Minibinder variants against a pyridoxamine 5'-phosphate oxidase N-terminal domain-containing protein

The target is a pyridoxamine 5'-phosphate oxidase N-terminal domain-containing protein from Actinomycetes.

Target sequence: MNQRARIVMSDDEVTAFIAESRKLQLGTINPDGTPHLVTMFYGLTDGKISFWTYGKAQKTRNIERDARVSCLIEAGEEYSDLRGVLVYGVARRIDEPEGILDVGMNVARRMAGMPEAEELLTEYVAYTGRKRIAFVVEPTRVISWDHRKLATAV

Starting binder sequence: VNPAKMTDDELQALLNAIYNGDFETDADYDEGVLFLFIALKSAKGSSPSHRRVVRAARRLLEAVEEAQ

Modelled complex:
Amino acid sequence: MNQRARIVMSDDEVTAFIAESRKLQLGTINPDGTPHLVTMFYGLTDGKISFWTYGKAQKTRNIERDARVSCLIEAGEEYSDLRGVLVYGVARRIDEPEGILDVGMNVARRMAGMPEAEELLTEYVAYTGRKRIAFVVEPTRVISWDHRKLATAV
Amino acid sequence: VNPAKMTDDELQALLNAIYNGDFETDADYDEGVLFLFIALKSAKGSSPSHRRVVRAARRLLEAVEEAQ
Repeated sequence: MNQRARIVMSDDEVTAFIAESRKLQLGTINPDGTPHLVTMFYGLTDGKISFWTYGKAQKTRNIERDARVSCLIEAGEEYSDLRGVLVYGVARRIDEPEGILDVGMNVARRMAGMPEAEELLTEYVAYTGRKRIAFVVEPTRVISWDHRKLATAV
Repeated sequence: VNPAKMTDDELQALLNAIYNGDFETDADYDEGVLFLFIALKSAKGSSPSHRRVVRAARRLLEAVEEAQ
């Protein structure tokens, strides 16, 4: 087994890592082909990475022109505990009001991390969601690494 | 910090950060606005100084949403 295969996460580990994390780096494509990067809180919608944003945002304009995105989720401070998942995908827009609020609620729960705040989160999402749209990322390629696996592989 | 149990000083510091945009990322700003919303809805107290801070929080939240 080569070193790369030893540090790749299983499907279950990828799913758990995405479920446990709160923020991602979203990559979108600018008009001139340069990458646009932004840190975002995300949610899960039917097990897929999702986010919501204002319609006038640069990321929204970029996705409307070219829906290819990258989502980087990572953790760790030292080389021996670096880990991450990189999801390449296509952002699918959600326009239905109920769908937008559903994504917003999924994001808000992850952003707050406070189960006791559920009713307030519902109010927050309704209050701030009037000008937002939502996206669900349809994955096309998933790359992962977990350097903690190196400690057990000599 | 628990946004449902912020002191007046903590709430004032949050207001200042949001007003000045003192956040490293847009995600941190969004979290700050959520915390402001929770703090405003959880606020309890009746002192004049407390009421002034809560009123400032309400005005800022309204302004933030209107600017979007």

All structures and binding changes described here are computational predictions, not experimental observations.

The first variant makes the replacement L61V in the binder, and its predicted affinity is much lower than that of the starting design. L61, in helix 3, rests against the target's Y127. Valine is also hydrophobic, but it is shorter and less suited to a helix, so it may fail to reach the ring or may unsettle the binder's fold. The variant cannot be placed reliably on the target, which leaves both explanations tentative. The starting design remains the current lead.

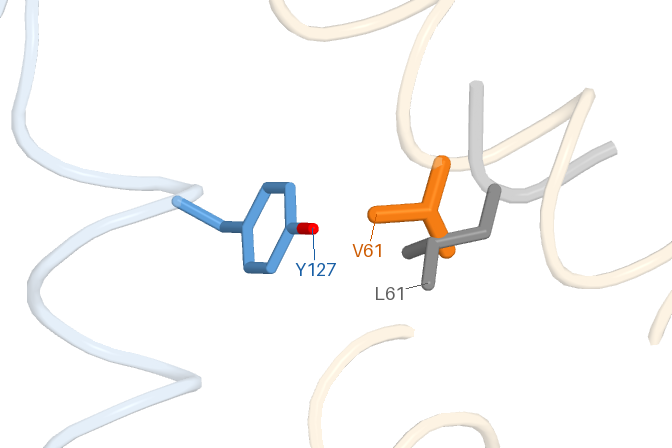
L61V beside target Y127, with the old side chain in gray, the new one in orange and the target's residues in blue. The close-ups each come from a single predicted structure, whose polar contacts are dashed; the discussion ignores those that don't recur across predictions.

Together, D26E and D30E give a higher predicted affinity. Each lengthens an acidic side chain in helix 2 by one carbon. Binder D26 only grazes target V38, whereas E26 lies against it and forms a salt bridge with target K59. Binder D30 has marginal contact with target M111 and Y124, whereas E30 pairs with target R132. The extra length probably brings the negative charges within reach of positive partners, although the contribution of each is not separated. This variant becomes the current lead.

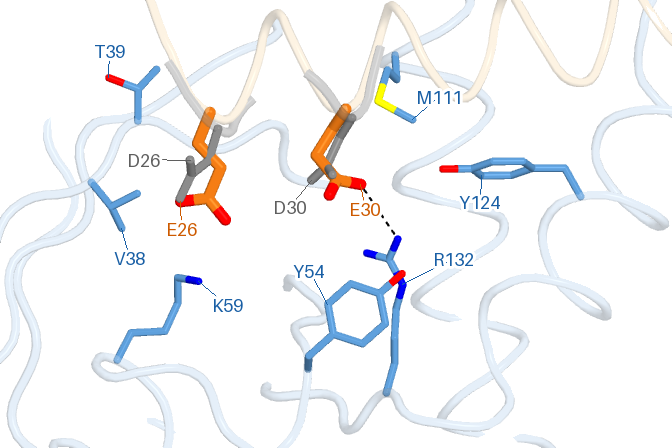
D26E and D30E among target residues including V38, K59, M111, Y124 and R132.

With E30F and E31L, predicted affinity is far lower than for the current lead. In helix 2, binder E30 gives up its salt bridge to target R132, and binder E31 loses both its salt bridge to target R22 and its packing against target F41 and M111. The new F30 settles among target A108, M111, A112, L121 and Y124, while L31 finds no lasting partner. The whole binder moves: its E26 now meets target K23 and F41, its P3 leaves target M114, and its A27 leaves target T39 and M40. The new hydrophobic contacts seem to come at the expense of the original fit, and neither replacement is kept.

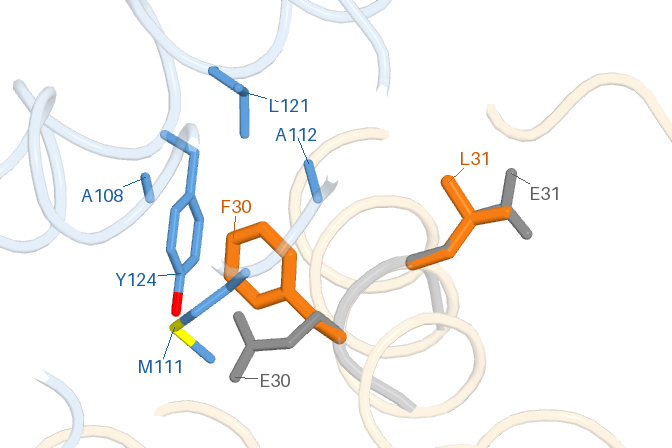
E30F and E31L near target A108, M111, A112, L121 and Y124, with the old binder superimposed on the new pose.

The pair D28H and E66N lowers predicted affinity. Binder D28, in helix 2, forms a salt bridge with target K23, which the mostly uncharged histidine reduces to a hydrogen bond. In helix 3, binder N66 retains the backbone hydrogen bond that E66 makes with target K131. The lost charge pair is the likelier cause, though it is not tested alone. The current lead stands.

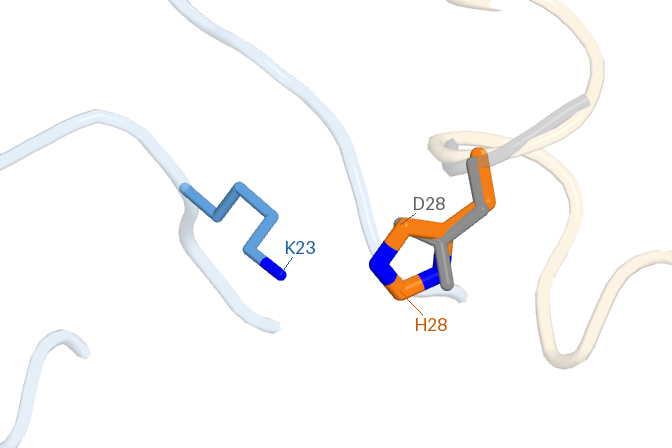
D28H next to target K23.

Predicted affinity is higher when L15I is combined with E31R. Binder position 15, in helix 1, has no persistent contact with the target as either leucine or isoleucine. At position 31, arginine keeps the packing against target F41 and M111, but trades the salt bridge with target R22 for two positive charges close together. That would normally be unfavorable, so the local contacts do not explain the result. Elsewhere, binder I38 gains contact with target L120 and binder E65 gains a backbone hydrogen bond to target K131, which may reflect better seating overall. Both replacements pass into the current lead.

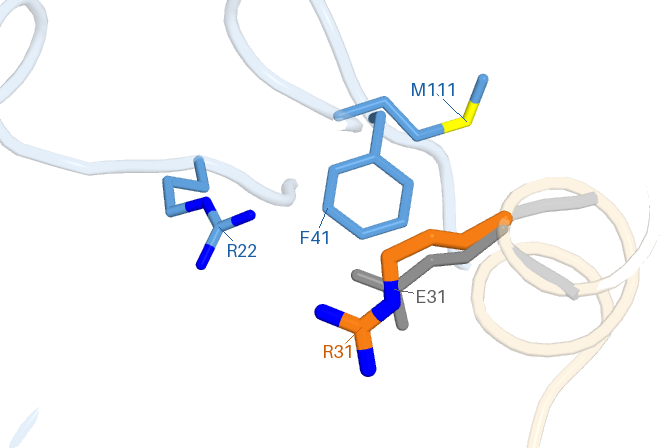
E31R with target R22, F41 and M111.

A variant carrying R31K and F37I has much lower predicted affinity. Binder K31 behaves much like the arginine, touching target F41 and M111 and staying near target R22. Further along helix 2, I37 has the same target neighbors as F37, namely E123, Y124 and Y127, and binder E30 even adds a hydrogen bond to Y124. The contact partners therefore do not account for the drop. A flat aromatic ring may fit against the two tyrosines better than a branched side chain, but the lysine could also contribute. The pair is set aside.

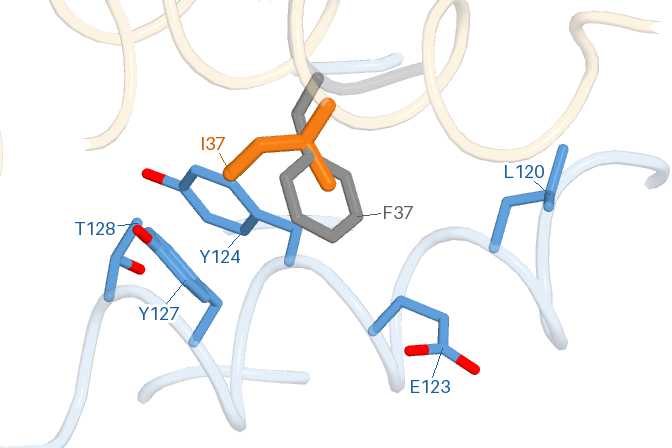
F37I facing target L120, E123, Y124, Y127 and T128.

R31S with Q68V leaves predicted affinity lower than that of the current lead. Binder S31 still touches target F41 and M111, and V68, at the binder's C-terminus, lies against target Y54 as the glutamine does. Binder E26 bridges to target K59, and binder A27 gains a hydrogen bond between its backbone and that of target T39. However, binder I38 parts from target L120, and binder E65 loses its hydrogen bond to target K131. These are the contacts that appeared with L15I and E31R, so a long side chain at position 31 may help seat the binder. Neither replacement is carried forward.

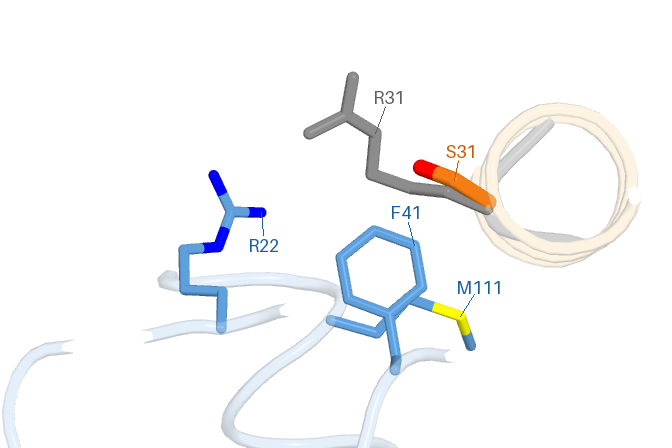
R31S alongside target R22, F41 and M111.

On its own, E66D leaves predicted affinity essentially unchanged. In the current lead, this helix 3 residue only brushes target K131, and the shorter aspartate does the same. With the charge preserved and so little contact, side-chain length appears to matter little here. The current lead keeps E66.

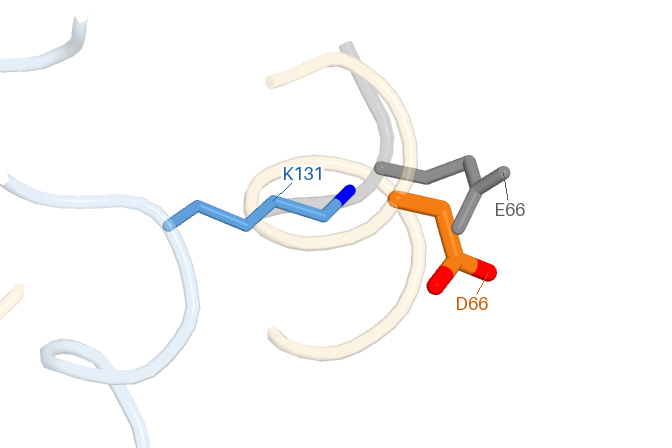
E66D near target K131.

Combining L34K and E65R makes predicted affinity much lower. Binder L34, in helix 2, sits in a hydrophobic patch formed by target M111, A112, L121 and Y124. Lysine hydrogen-bonds to the backbone of target A108 and forms a salt bridge with target E116, but no longer packs against A112 or L121. In helix 3, binder R65 stays against target Y127, loses the glutamate's hydrogen bonds to target T128 and K131, and lies against the like-charged target R130. A charge in the hydrophobic patch and repulsion from R130 could both be costly, and gains elsewhere, such as binder F35 meeting target A112, do not compensate. The current lead is retained.

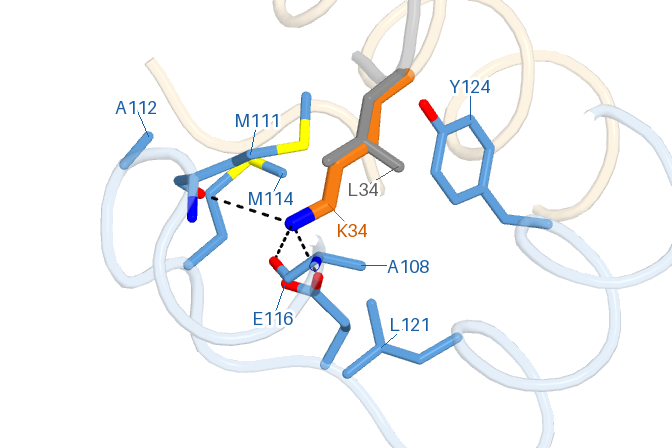
L34K surrounded by target residues including A108, M111, A112, E116, L121 and Y124.

For F37D paired with Q68M, predicted affinity is far lower. Of the phenylalanine's target partners, E123, Y124 and Y127, aspartate keeps only Y124, and binder L61 also loses its hold on Y127. Binder M68 exchanges packing against target Y54 for a backbone hydrogen bond to target K131, and binder N2 picks up a hydrogen bond to target E116. A small acid is probably a poor match for an aromatic surface beside the acidic E123, although the two replacements are not separated. Both are discarded.

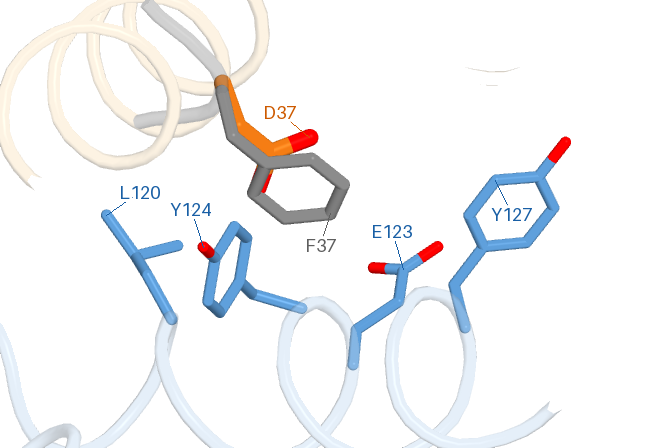
F37D opposite target L120, E123, Y124 and Y127.

The replacements L34Q and E66K result in lower predicted affinity. Binder Q34 remains against target M111, A112 and Y124 and hydrogen-bonds to the backbone of target A108 and A112, but it loses target L121. Binder K66, like the glutamate, has only a glancing contact with target K131. The new hydrogen bonds may not repay the cost of taking a polar amide out of water, and the charge reversal near K131 may add to the loss. The current lead does not change.

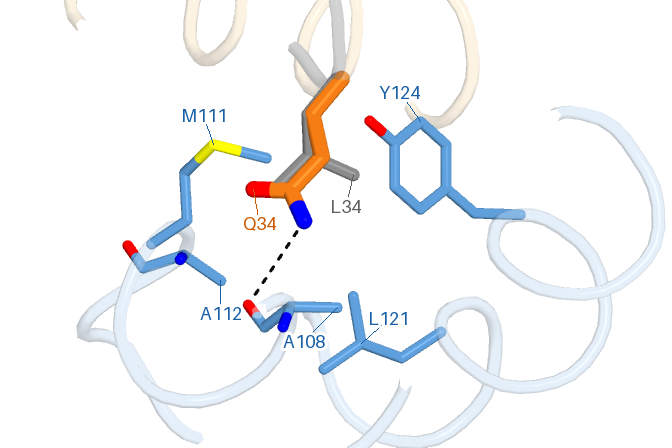
L34Q amid target A108, M111, A112, L121 and Y124.

The single replacement F37L gives a much lower predicted affinity. Leucine maintains contact with target E123 and Y124 but falls short of Y127. Binder E65 also loses its backbone hydrogen bond to target K131, while binder F35 gains contact with target M114. Because nothing else is replaced, the drop belongs to position 37. Taken with the isoleucine and aspartate variants, it suggests that hydrophobicity is not enough and that the size and shape of the ring matter. F37 stays.

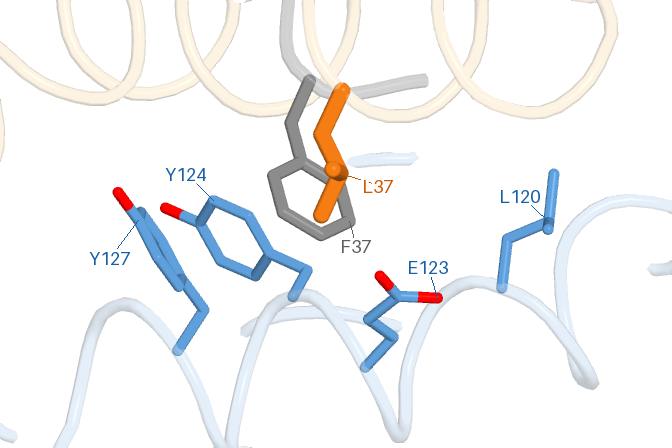
F37L with target L120, E123, Y124 and Y127.

Predicted affinity is about the same with E26S and Q68N. In the current lead, binder E26 only skims target V38 and K59, and serine instead makes a hydrogen bond to the backbone of target T39. Binder N68 preserves the glutamine's contact with target Y54. Both positions seem to tolerate a shorter polar residue, unless their effects cancel. The variant is not adopted.

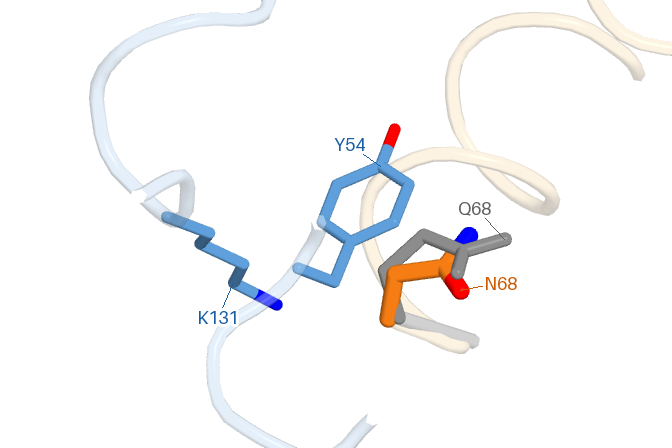
Q68N beside target Y54 and K131.

E26T alone makes no appreciable difference to predicted affinity. Threonine gives up the glutamate's faint contacts with target V38 and K59 and forms no stable ones of its own. Binder position 26 thus appears to contribute little in the current lead. This hints that D30E mattered more in the earlier pairing with D26E, though no variant tests that directly. E26 is kept.

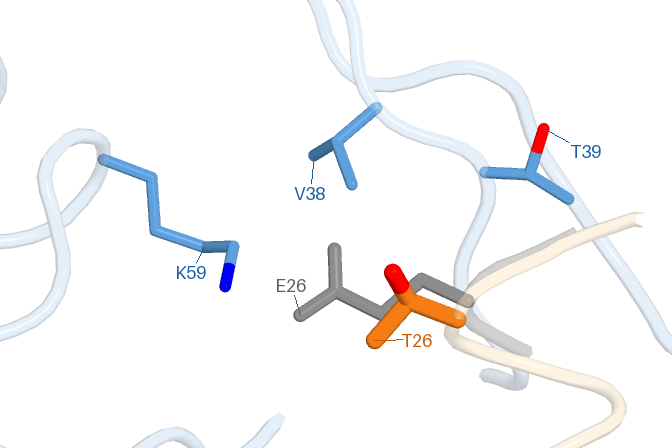
E26T near target V38, T39 and K59.

When E30S accompanies L34V, predicted affinity is lower. Binder S30 touches target M111 but cannot replace the salt bridge to target R132. Binder V34 still meets target M111 and Y124 but does not reach A112 or L121. Binder F35 takes up contact with A112, while binder T25 comes away from target T39. The missing charge pair, the less fully covered hydrophobic patch, or both could explain the outcome. The current lead holds on to E30 and L34.

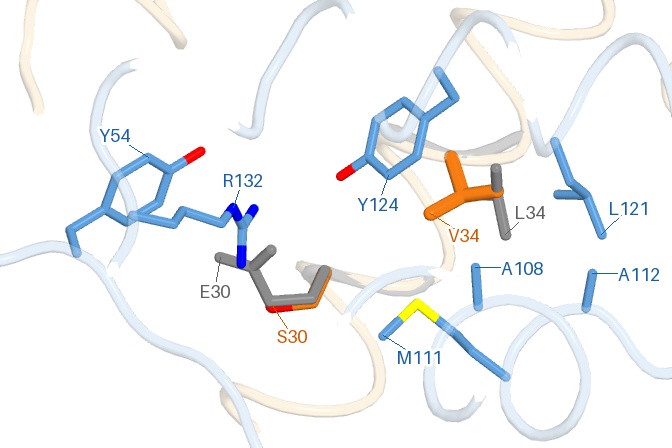
E30S and L34V among target residues including M111, A112, L121, Y124 and R132.

The replacement A4L gives a higher predicted affinity. Binder A4, in the N-terminal loop, has no sustained contact with the target, whereas leucine reaches target M114 and E116. Binder F35 also comes into contact with M114, which binder P3 already touches. The larger side chain probably completes a small hydrophobic cluster around this methionine, extending the interface onto a target loop. This variant becomes the current lead.

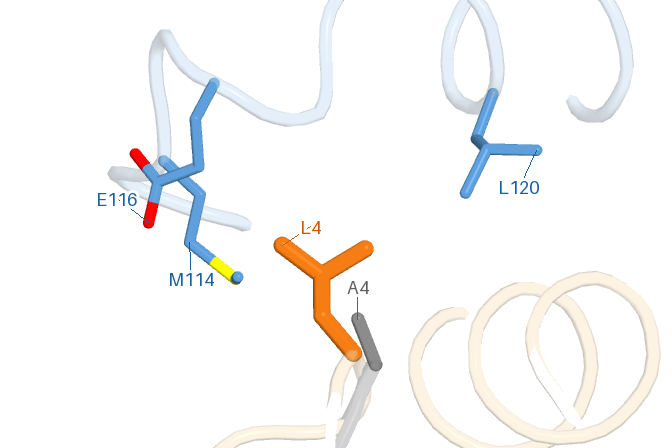
A4L next to target M114, E116 and L120.

The best design overall carries A4L, L15I, D26E, D30E and E31R. Its predicted affinity is much higher than that of the starting design, and its interface is modelled with confidence.

Final binder sequence: VNPLKMTDDELQALINAIYNGDFETEADYERGVLFLFIALKSAKGSSPSHRRVVRAARRLLEAVEEAQ

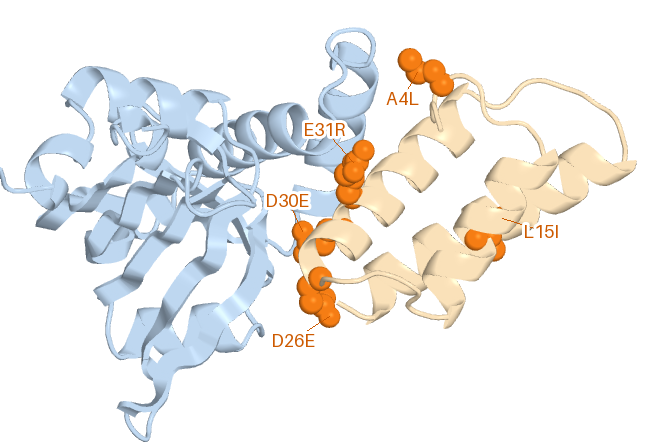
The whole final complex, with the target in pale blue, the binder in pale orange and the side chains that differ from the start as orange spheres.

Against this target, the predictions favor a binder with a closely fitted hydrophobic center. That means phenylalanine at binder position 37 against target E123, Y124 and Y127, leucine at 61 against Y127, and leucine at 34 across target M111, A112, L121 and Y124. Leucine at binder position 4 extends the packing to target M114. Single replacements support the choices at 4, 37 and 61, while the evidence for 34 comes from pairs.

Around that center, the predictions favor aspartate at binder position 28 for target K23, glutamate at 30 for target R132, arginine at 31 along target F41 and M111, and glutamate at 65 near target T128 and K131, all inferred from paired replacements. Binder positions 26, 66 and 68 appear to accept modest polar changes. The predictions weigh against smaller side chains at 34, 37 or 61, polar or charged ones at 34 or 37, a positive charge facing target R130, and a hydrophobic pair in place of the charged residues at 30 and 31.